Scientist: A tyrosine at the very end of the chain marks this site on the ATP-cone domain-containing protein from a Marinimicrobia bacterium. The binder is an antibody Fv.

Target: MNDKIITFHPNGKQVVRINKNKYDIIRESIIQAIQSKPFSFTDITKFVKNELGQTFDGSINWYTATVKLDLEARNEIYRNSGNPETYSY

Starting Fv: VH: DVQLQESGPSLVKPSQTLSLTCSVTGDSLGIGLSSWIRKFPGNRLEYMGFVDYRGSATYNPSLKSRISITRDTSKNQYYLDLNSVTTEDTATYYCANLALKYWGQGTLVTVSA VL: DIVLTQSPATLSVTPGNSVSLSCRASQSVSIFLHWYQQKSHESPRLLIKYANMLNSGIPSRFSGSGSGTDFTLSINSVETEDFGMYFCQQRKSLPYTFGGGTKLEIK

Co-folded model of the target and the binder:
Amino acid sequence: MNDKIITFHPNGKQVVRINKNKYDIIRESIIQAIQSKPFSFTDITKFVKNELGQTFDGSINWYTATVKLDLEARNEIYRNSGNPETYSY
Amino acid sequence: DVQLQESGPSLVKPSQTLSLTCSVTGDSLGIGLSSWIRKFPGNRLEYMGFVDYRGSATYNPSLKSRISITRDTSKNQYYLDLNSVTTEDTATYYCANLALKYWGQGTLVTVSA
Amino acid sequence: DIVLTQSPATLSVTPGNSVSLSCRASQSVSIFLHWYQQKSHESPRLLIKYANMLNSGIPSRFSGSGSGTDFTLSINSVETEDFGMYFCQQRKSLPYTFGGGTKLEIK
């Protein structure tokens, strides 16, 4: 259960391997955030920090960015134009 | 701090519609998404469903023909309607956020003739 | 529906002793298993999320372990405020389901 997952980048850049459990936890938090409303990346990160920041093992900023890019690459979330840009599922 | 509070009648007659409101306050992070959960006599908990920001609802299949969960964005309120109730729908009803971290205090609804 | 079976149904313990509560899922829920405490006349309180992650504000004497189908909530040195009901809950698959609960009571 400590398997790793390959995370992708929407522009086909170098992949990153991370712990699958950490991926799953961060992914669920990102999806919960944008189910409540379309958020900017900054606000998604604030949401994830509020939910996980006390006990998550690792950098919330880094993992949220890494998983967000993977979800975009997999077409699970979508970047919406705007200032700032927001994300929806 | 986020606060959720259920309101509505405590007594409903069989065959009527049970209607409850969840009011959300204190939400600086936009945690306005409401889930509904009920606890039957005997400590059995049942997840009923939720509604997302688009108004798209997801229901427990056991309730899908009788349940409606809706929202009013301007009031930050969420609504549960359960149609055609029987005495088996007697339970304490809770609203909570999607992660089930923030819960209302619960409201007991008794279905009785 | 994924069935969560909690055992024992009732657990009597003297304050200061440690206990373990079991939750078994009818099929794998991976790490999407959460633990709640509910005392009389209160709403459920989230204790453990994702099998082993302590929720903010929960005392460190609580811990969780397991993955897949077998999960354990442990309370090290039970305190009087810990008595009440404990529920596990899965959020792997809809509909989300709860276990039947374990009542922790004073011996």

Colleague: Every structure and outcome here is computed, and none comes from an assay. Numbering runs sequentially along each chain. Binder residues carry VH or VL, while unmarked ones, like that tyrosine, Y89, are the target's.

Scientist: What does the swap VL S30E do?

Colleague: Predicted affinity rises, making this the incumbent, the best design so far and the base for further swaps. The serine has no stable contact, whereas the glutamate sits near the similarly charged D24, and VL Y50 loses its hydrogen bond to E28. These contacts don't explain the gain.

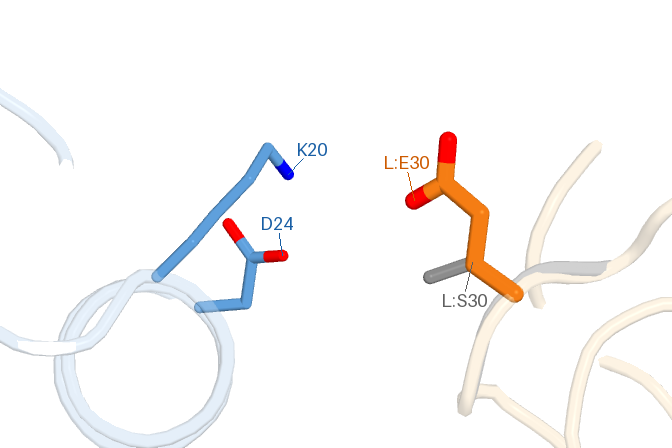
VL S30E is shown with K20 and D24, the old side chain gray, the new one orange and target residues blue. The close-ups each come from a single predicted structure, whose polar contacts are dashed; the text follows the consensus of the predictions, so the two can differ.

Scientist: And VH G30F + VH R54K + VH A99S?

Colleague: A predicted gain, so all three stay. Where glycine only grazes S36 and F39, phenylalanine rests against F47 and N50. The lysine hydrogen-bonds to Y89's backbone, replacing arginine's bond and packing with that residue, and the serine adds a hydrogen bond to E51. VH L29 shifts from N50 to F39 and D43, while VH I31 leaves F47. Aromatic packing and the new hydroxyl may both help, but their effects can't be separated.

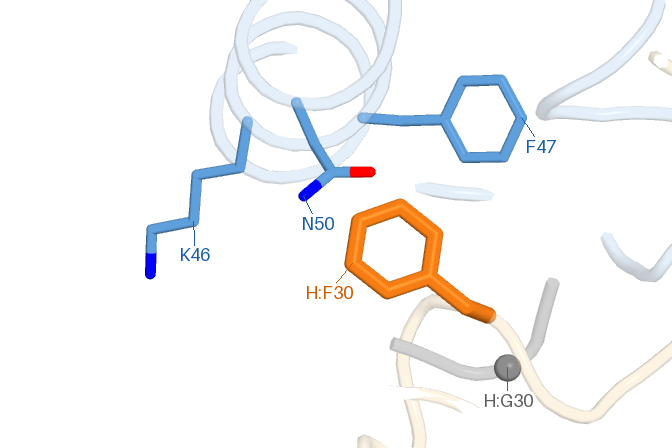
VH G30F is shown with K46, F47 and N50.

Scientist: What about VH Y53N + VH L98F + VL Y50F + VL L54D?

Colleague: Predicted affinity falls sharply, and the incumbent stands. VH N53 keeps the backbone bond with Q35 but loses the tyrosine's reach to P38 and Y89. VH F98 gives up Q35, and VL F50 lacks the hydroxyl that bonds to E28. VL D54 retains the backbone bond to T55. Losing what the two tyrosines supply is a plausible cause.

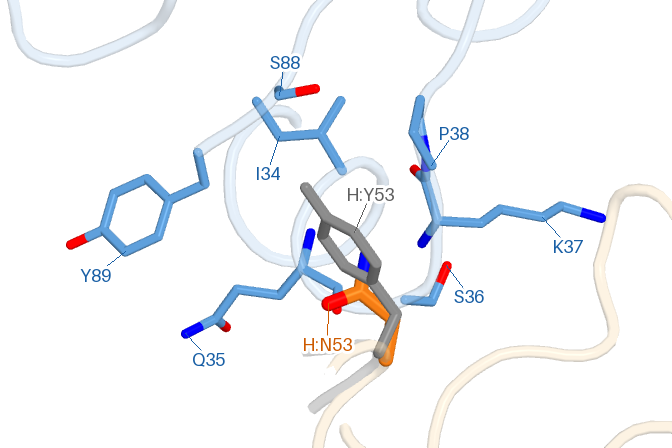
VH Y53N is shown with I34 through P38, S88 and Y89.

Scientist: How does VL I31V + VL A51V + VL N55Q fare?

Colleague: Predicted affinity is about level, so none is kept. VL V31 covers N21 and I25 as isoleucine does, VL position 51 still has no stable contact, and VL Q55 merely brushes E51. VL K49 gains a salt bridge to E51, perhaps offsetting VL L54's lost bond to T55.

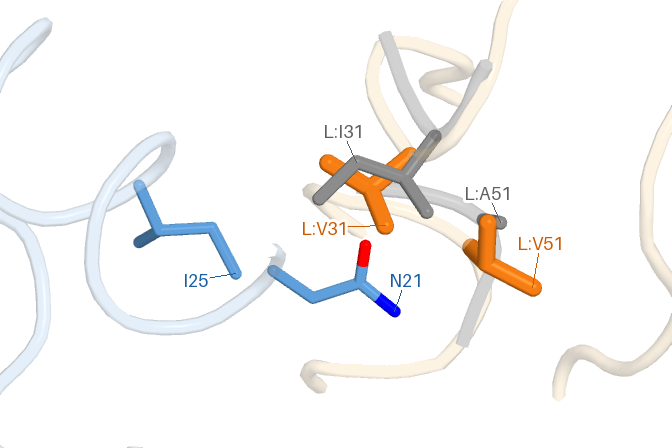
VL I31V + VL A51V is shown with N21 and I25.

Scientist: And VH L29D + VH G32S + VH Y102H?

Colleague: Little changes in predicted affinity, and the incumbent remains. Aspartate gives up leucine's packing on F39, D43 and K46, and histidine drops tyrosine's hydrogen bond to N50. The serine newly meets F47, which might compensate.

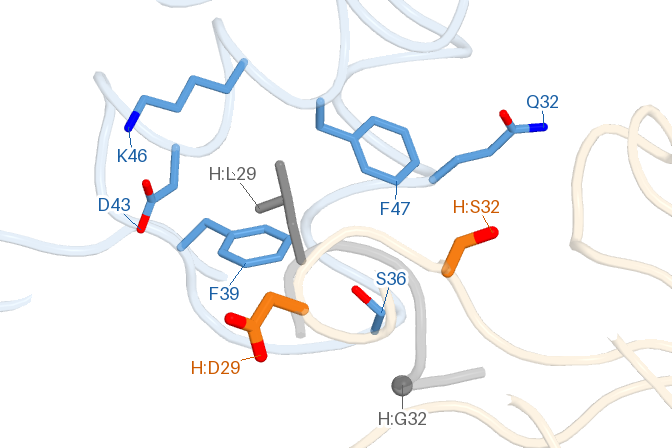
VH L29D + VH G32S is shown with S36, F39, D43, K46 and F47.

Scientist: What comes of VH I31S + VH K101R + VL A51I + VL L94T?

Colleague: Predicted affinity rises, and this design becomes the incumbent. The arginine keeps lysine's hydrogen bond to N50's backbone and adds a salt bridge with E51, as its broad guanidinium group can serve two partners. The other three positions have no stable target contact before or after. That makes the bridge a likely contributor, though no design isolates it.

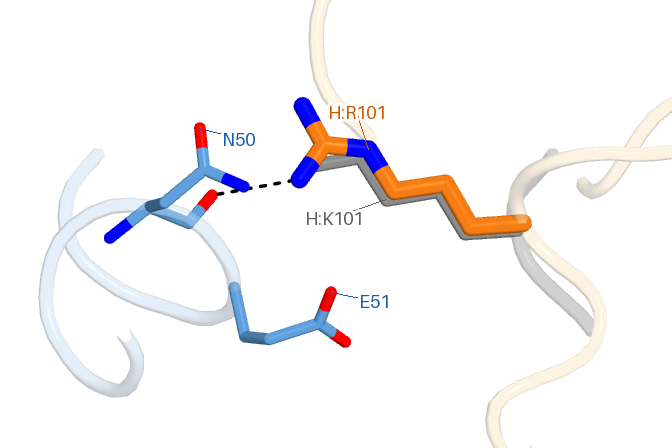
VH K101R is shown with N50 and E51.

Scientist: What about VH L29D + VH Y53W + VL I31Y + VL Y50I?

Colleague: A large predicted loss, so the swaps are dropped. The model can't place this Fv reliably, leaving its new contacts unknown. Bulkier rings might crowd the Q35 to P38 stretch and the N21 and I25 patch. Isoleucine also cannot reproduce VL Y50's hydrogen bond to E28.

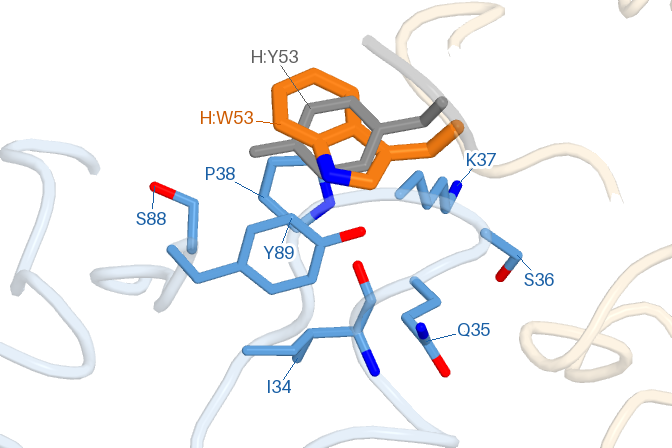
VH Y53W, laid onto the earlier design's pose, is shown with I34 through P38 and Y89.

Scientist: And VH L33I + VH L98F + VH R101I + VL R91F?

Colleague: Predicted affinity falls, and the incumbent holds. VH I33 and VH F98 keep the leucines' partners, and VL F91 lies against E28, which arginine only skims. But VH I101 loses both the N50 bond and the E51 bridge, and VH S99 also lets go of E51. Added nonpolar contact apparently doesn't repay those polar losses.

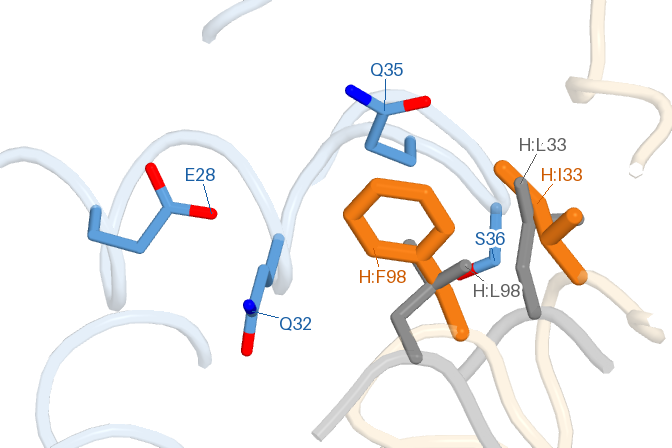
VH L98F + VH L33I is shown with E28, Q32, Q35 and S36.

Scientist: What does VH D52W do alone?

Colleague: It brings a steep predicted loss and is discarded. Aspartate's hydrogen bond to Y89 gives way to tryptophan packing. VH K54 loses its bond to Y89's backbone, and VH Y53 comes off K37 and P38. The big ring seems to disrupt a cluster that a small polar residue supports.

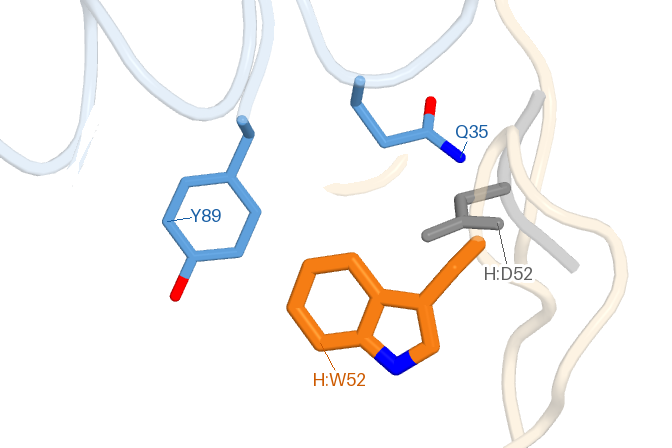
VH D52W is shown with Q35 and Y89.

Scientist: How about VH F30L + VH L98S + VH R101N + VL F32H?

Colleague: Predicted affinity falls, so nothing carries forward. VH L30 no longer reaches K46, VH S98 surrenders the packing on Q32 and Q35, and VH N101 loses the N50 bond and E51 bridge. VL H32 trades packing on D24 and E28 for a hydrogen bond to E28, probably too little to compensate.

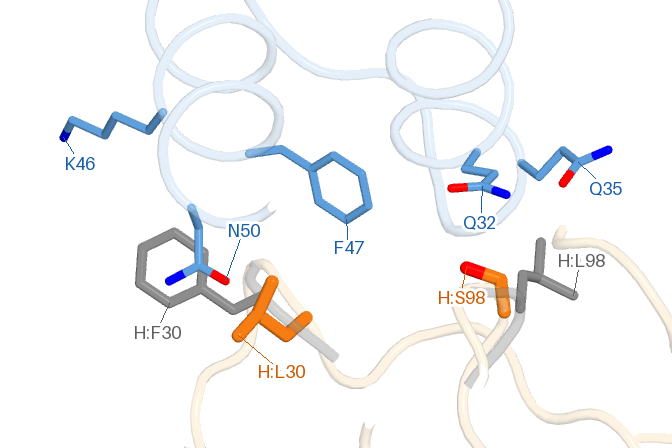
VH F30L + VH L98S is shown with Q32, Q35, K46, F47 and N50.

Scientist: And VH G32R + VH S99N + VL S56I + VL R91K?

Colleague: The predicted loss is large, and the incumbent stays. Unlike glycine, VH R32 presses on S36 and K37, bringing two positive charges together. VH N99 loses serine's bond to E51, and VH R101's bridge goes too. VL I56 still meets Q54, and VL K91 remains marginal. Repulsion and the weaker hold on E51 are the likeliest causes.

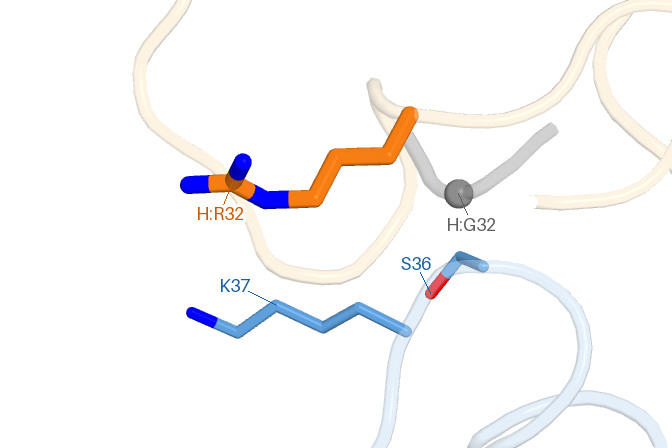
VH G32R is shown with S36 and K37, the old binder laid onto the new pose.

Scientist: What happens with VH L33A?

Colleague: Predicted affinity is essentially unchanged, and the leucine is retained. Alanine keeps S36 but loses Q35. Elsewhere, VH Y53 gains I34 and VH R71 loses its bond to S36's backbone. Leucine's bulk appears dispensable here.

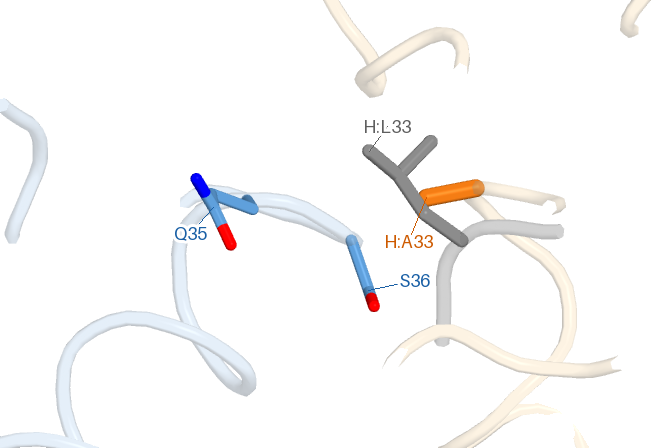
VH L33A is shown with Q35 and S36.

Scientist: And VH S99R?

Colleague: That is a predicted loss, so serine stays. In place of serine's hydrogen bond to E51, arginine forms a salt bridge there and bonds to Q32 and E28's backbone. However, VH R71, VH Y102 and VL L54 lose their bonds to S36, N50 and T55, respectively. Accommodating the long side chain may shift the wider interface, outweighing its richer local contacts.

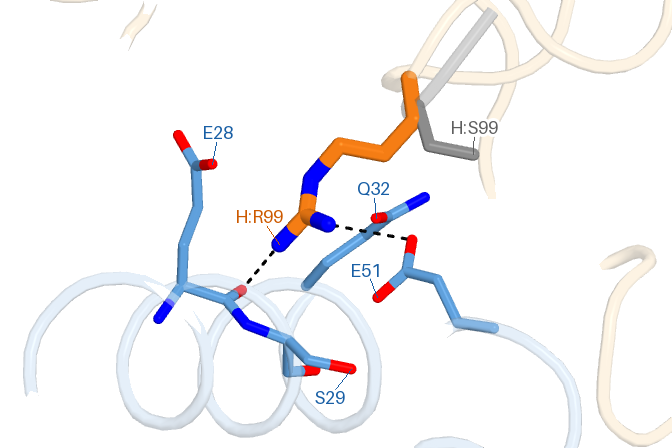
VH S99R is shown with E28, S29, Q32 and E51.

Scientist: What about VH S99D + VL F32W + VL S56V?

Colleague: Predicted affinity falls far below the incumbent's, and the swaps are set aside. Aspartate puts a negative charge beside E51, where serine offers a hydrogen bond, and VH R101's bridge disappears. VL W32 covers D24 and E28 as phenylalanine does, while VL V56 loosens the contact with Q54. Charge repulsion is plausible, though not isolated.

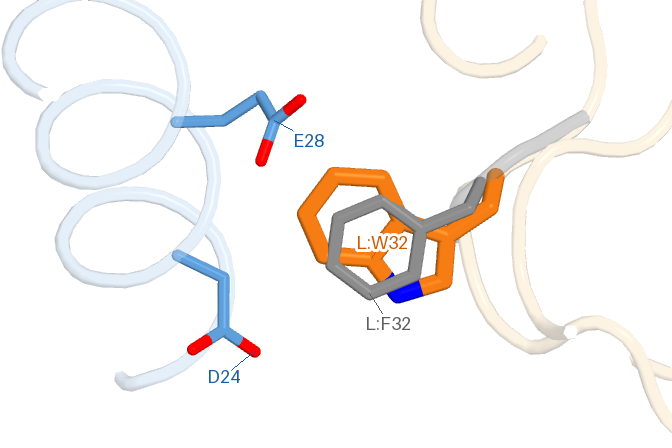
VL F32W is shown with D24 and E28.

Scientist: And VH L29N + VH N97K + VH L98H + VL M53T?

Colleague: A heavy predicted loss leaves the incumbent in place. No dependable pose emerges, so only the old contacts offer clues. VH N97 hardly meets E51, but the leucines and methionine cover patches around F39, Q32 and F56. Making all three polar may remove too much packing at once.

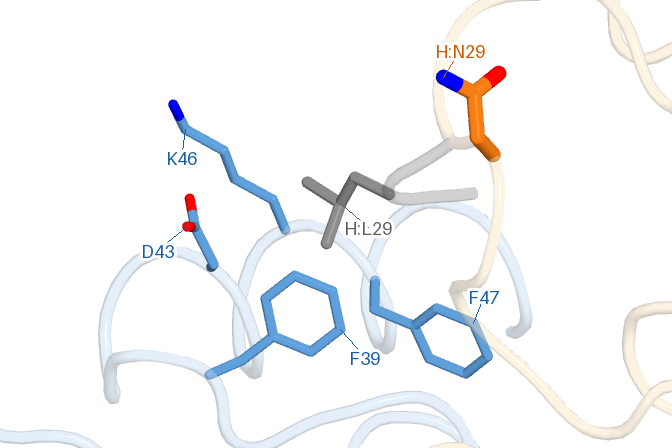
VH L29N, laid onto the earlier design's pose, is shown with F39, D43, K46 and F47.

Scientist: Which design is best overall?

Colleague: The one carrying VH G30F + VH I31S + VH R54K + VH A99S + VH K101R + VL S30E + VL A51I + VL L94T. Its predicted affinity is far above the start's, and its interface is modelled with confidence.

Final Fv: VH: DVQLQESGPSLVKPSQTLSLTCSVTGDSLFSGLSSWIRKFPGNRLEYMGFVDYKGSATYNPSLKSRISITRDTSKNQYYLDLNSVTTEDTATYYCANLSLRYWGQGTLVTVSA VL: DIVLTQSPATLSVTPGNSVSLSCRASQSVEIFLHWYQQKSHESPRLLIKYINMLNSGIPSRFSGSGSGTDFTLSINSVETEDFGMYFCQQRKSTPYTFGGGTKLEIK

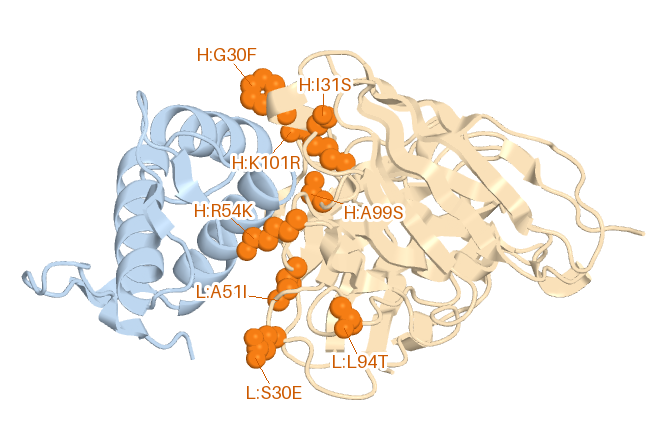
The whole complex shows the target in pale blue and the binder in pale orange, with side chains changed from the start as orange spheres.

Scientist: So what does this target want from a binder?

Colleague: The predictions favor a small hydrogen-bonding residue, VH D52, at Y89, with VH K54 bonding to that backbone and the VH Y53 ring spread along Q35 to P38. At E51 they favor compact, neutral VH S99 beside positive VH R101. The best design also sets aromatic VH F30 against F47, hydrophobic VH L98 against Q32 and Q35, VL M53 against I25 and F56, and VL Y50's hydroxyl at E28, though that evidence comes from combined swaps.

Single swaps suggest that VH position 33 can shrink, and argue against bulk at VH positions 52 and 99. Combined swaps caution against negative charge beside E51, positive charge beside K37, and stripping several packing side chains together.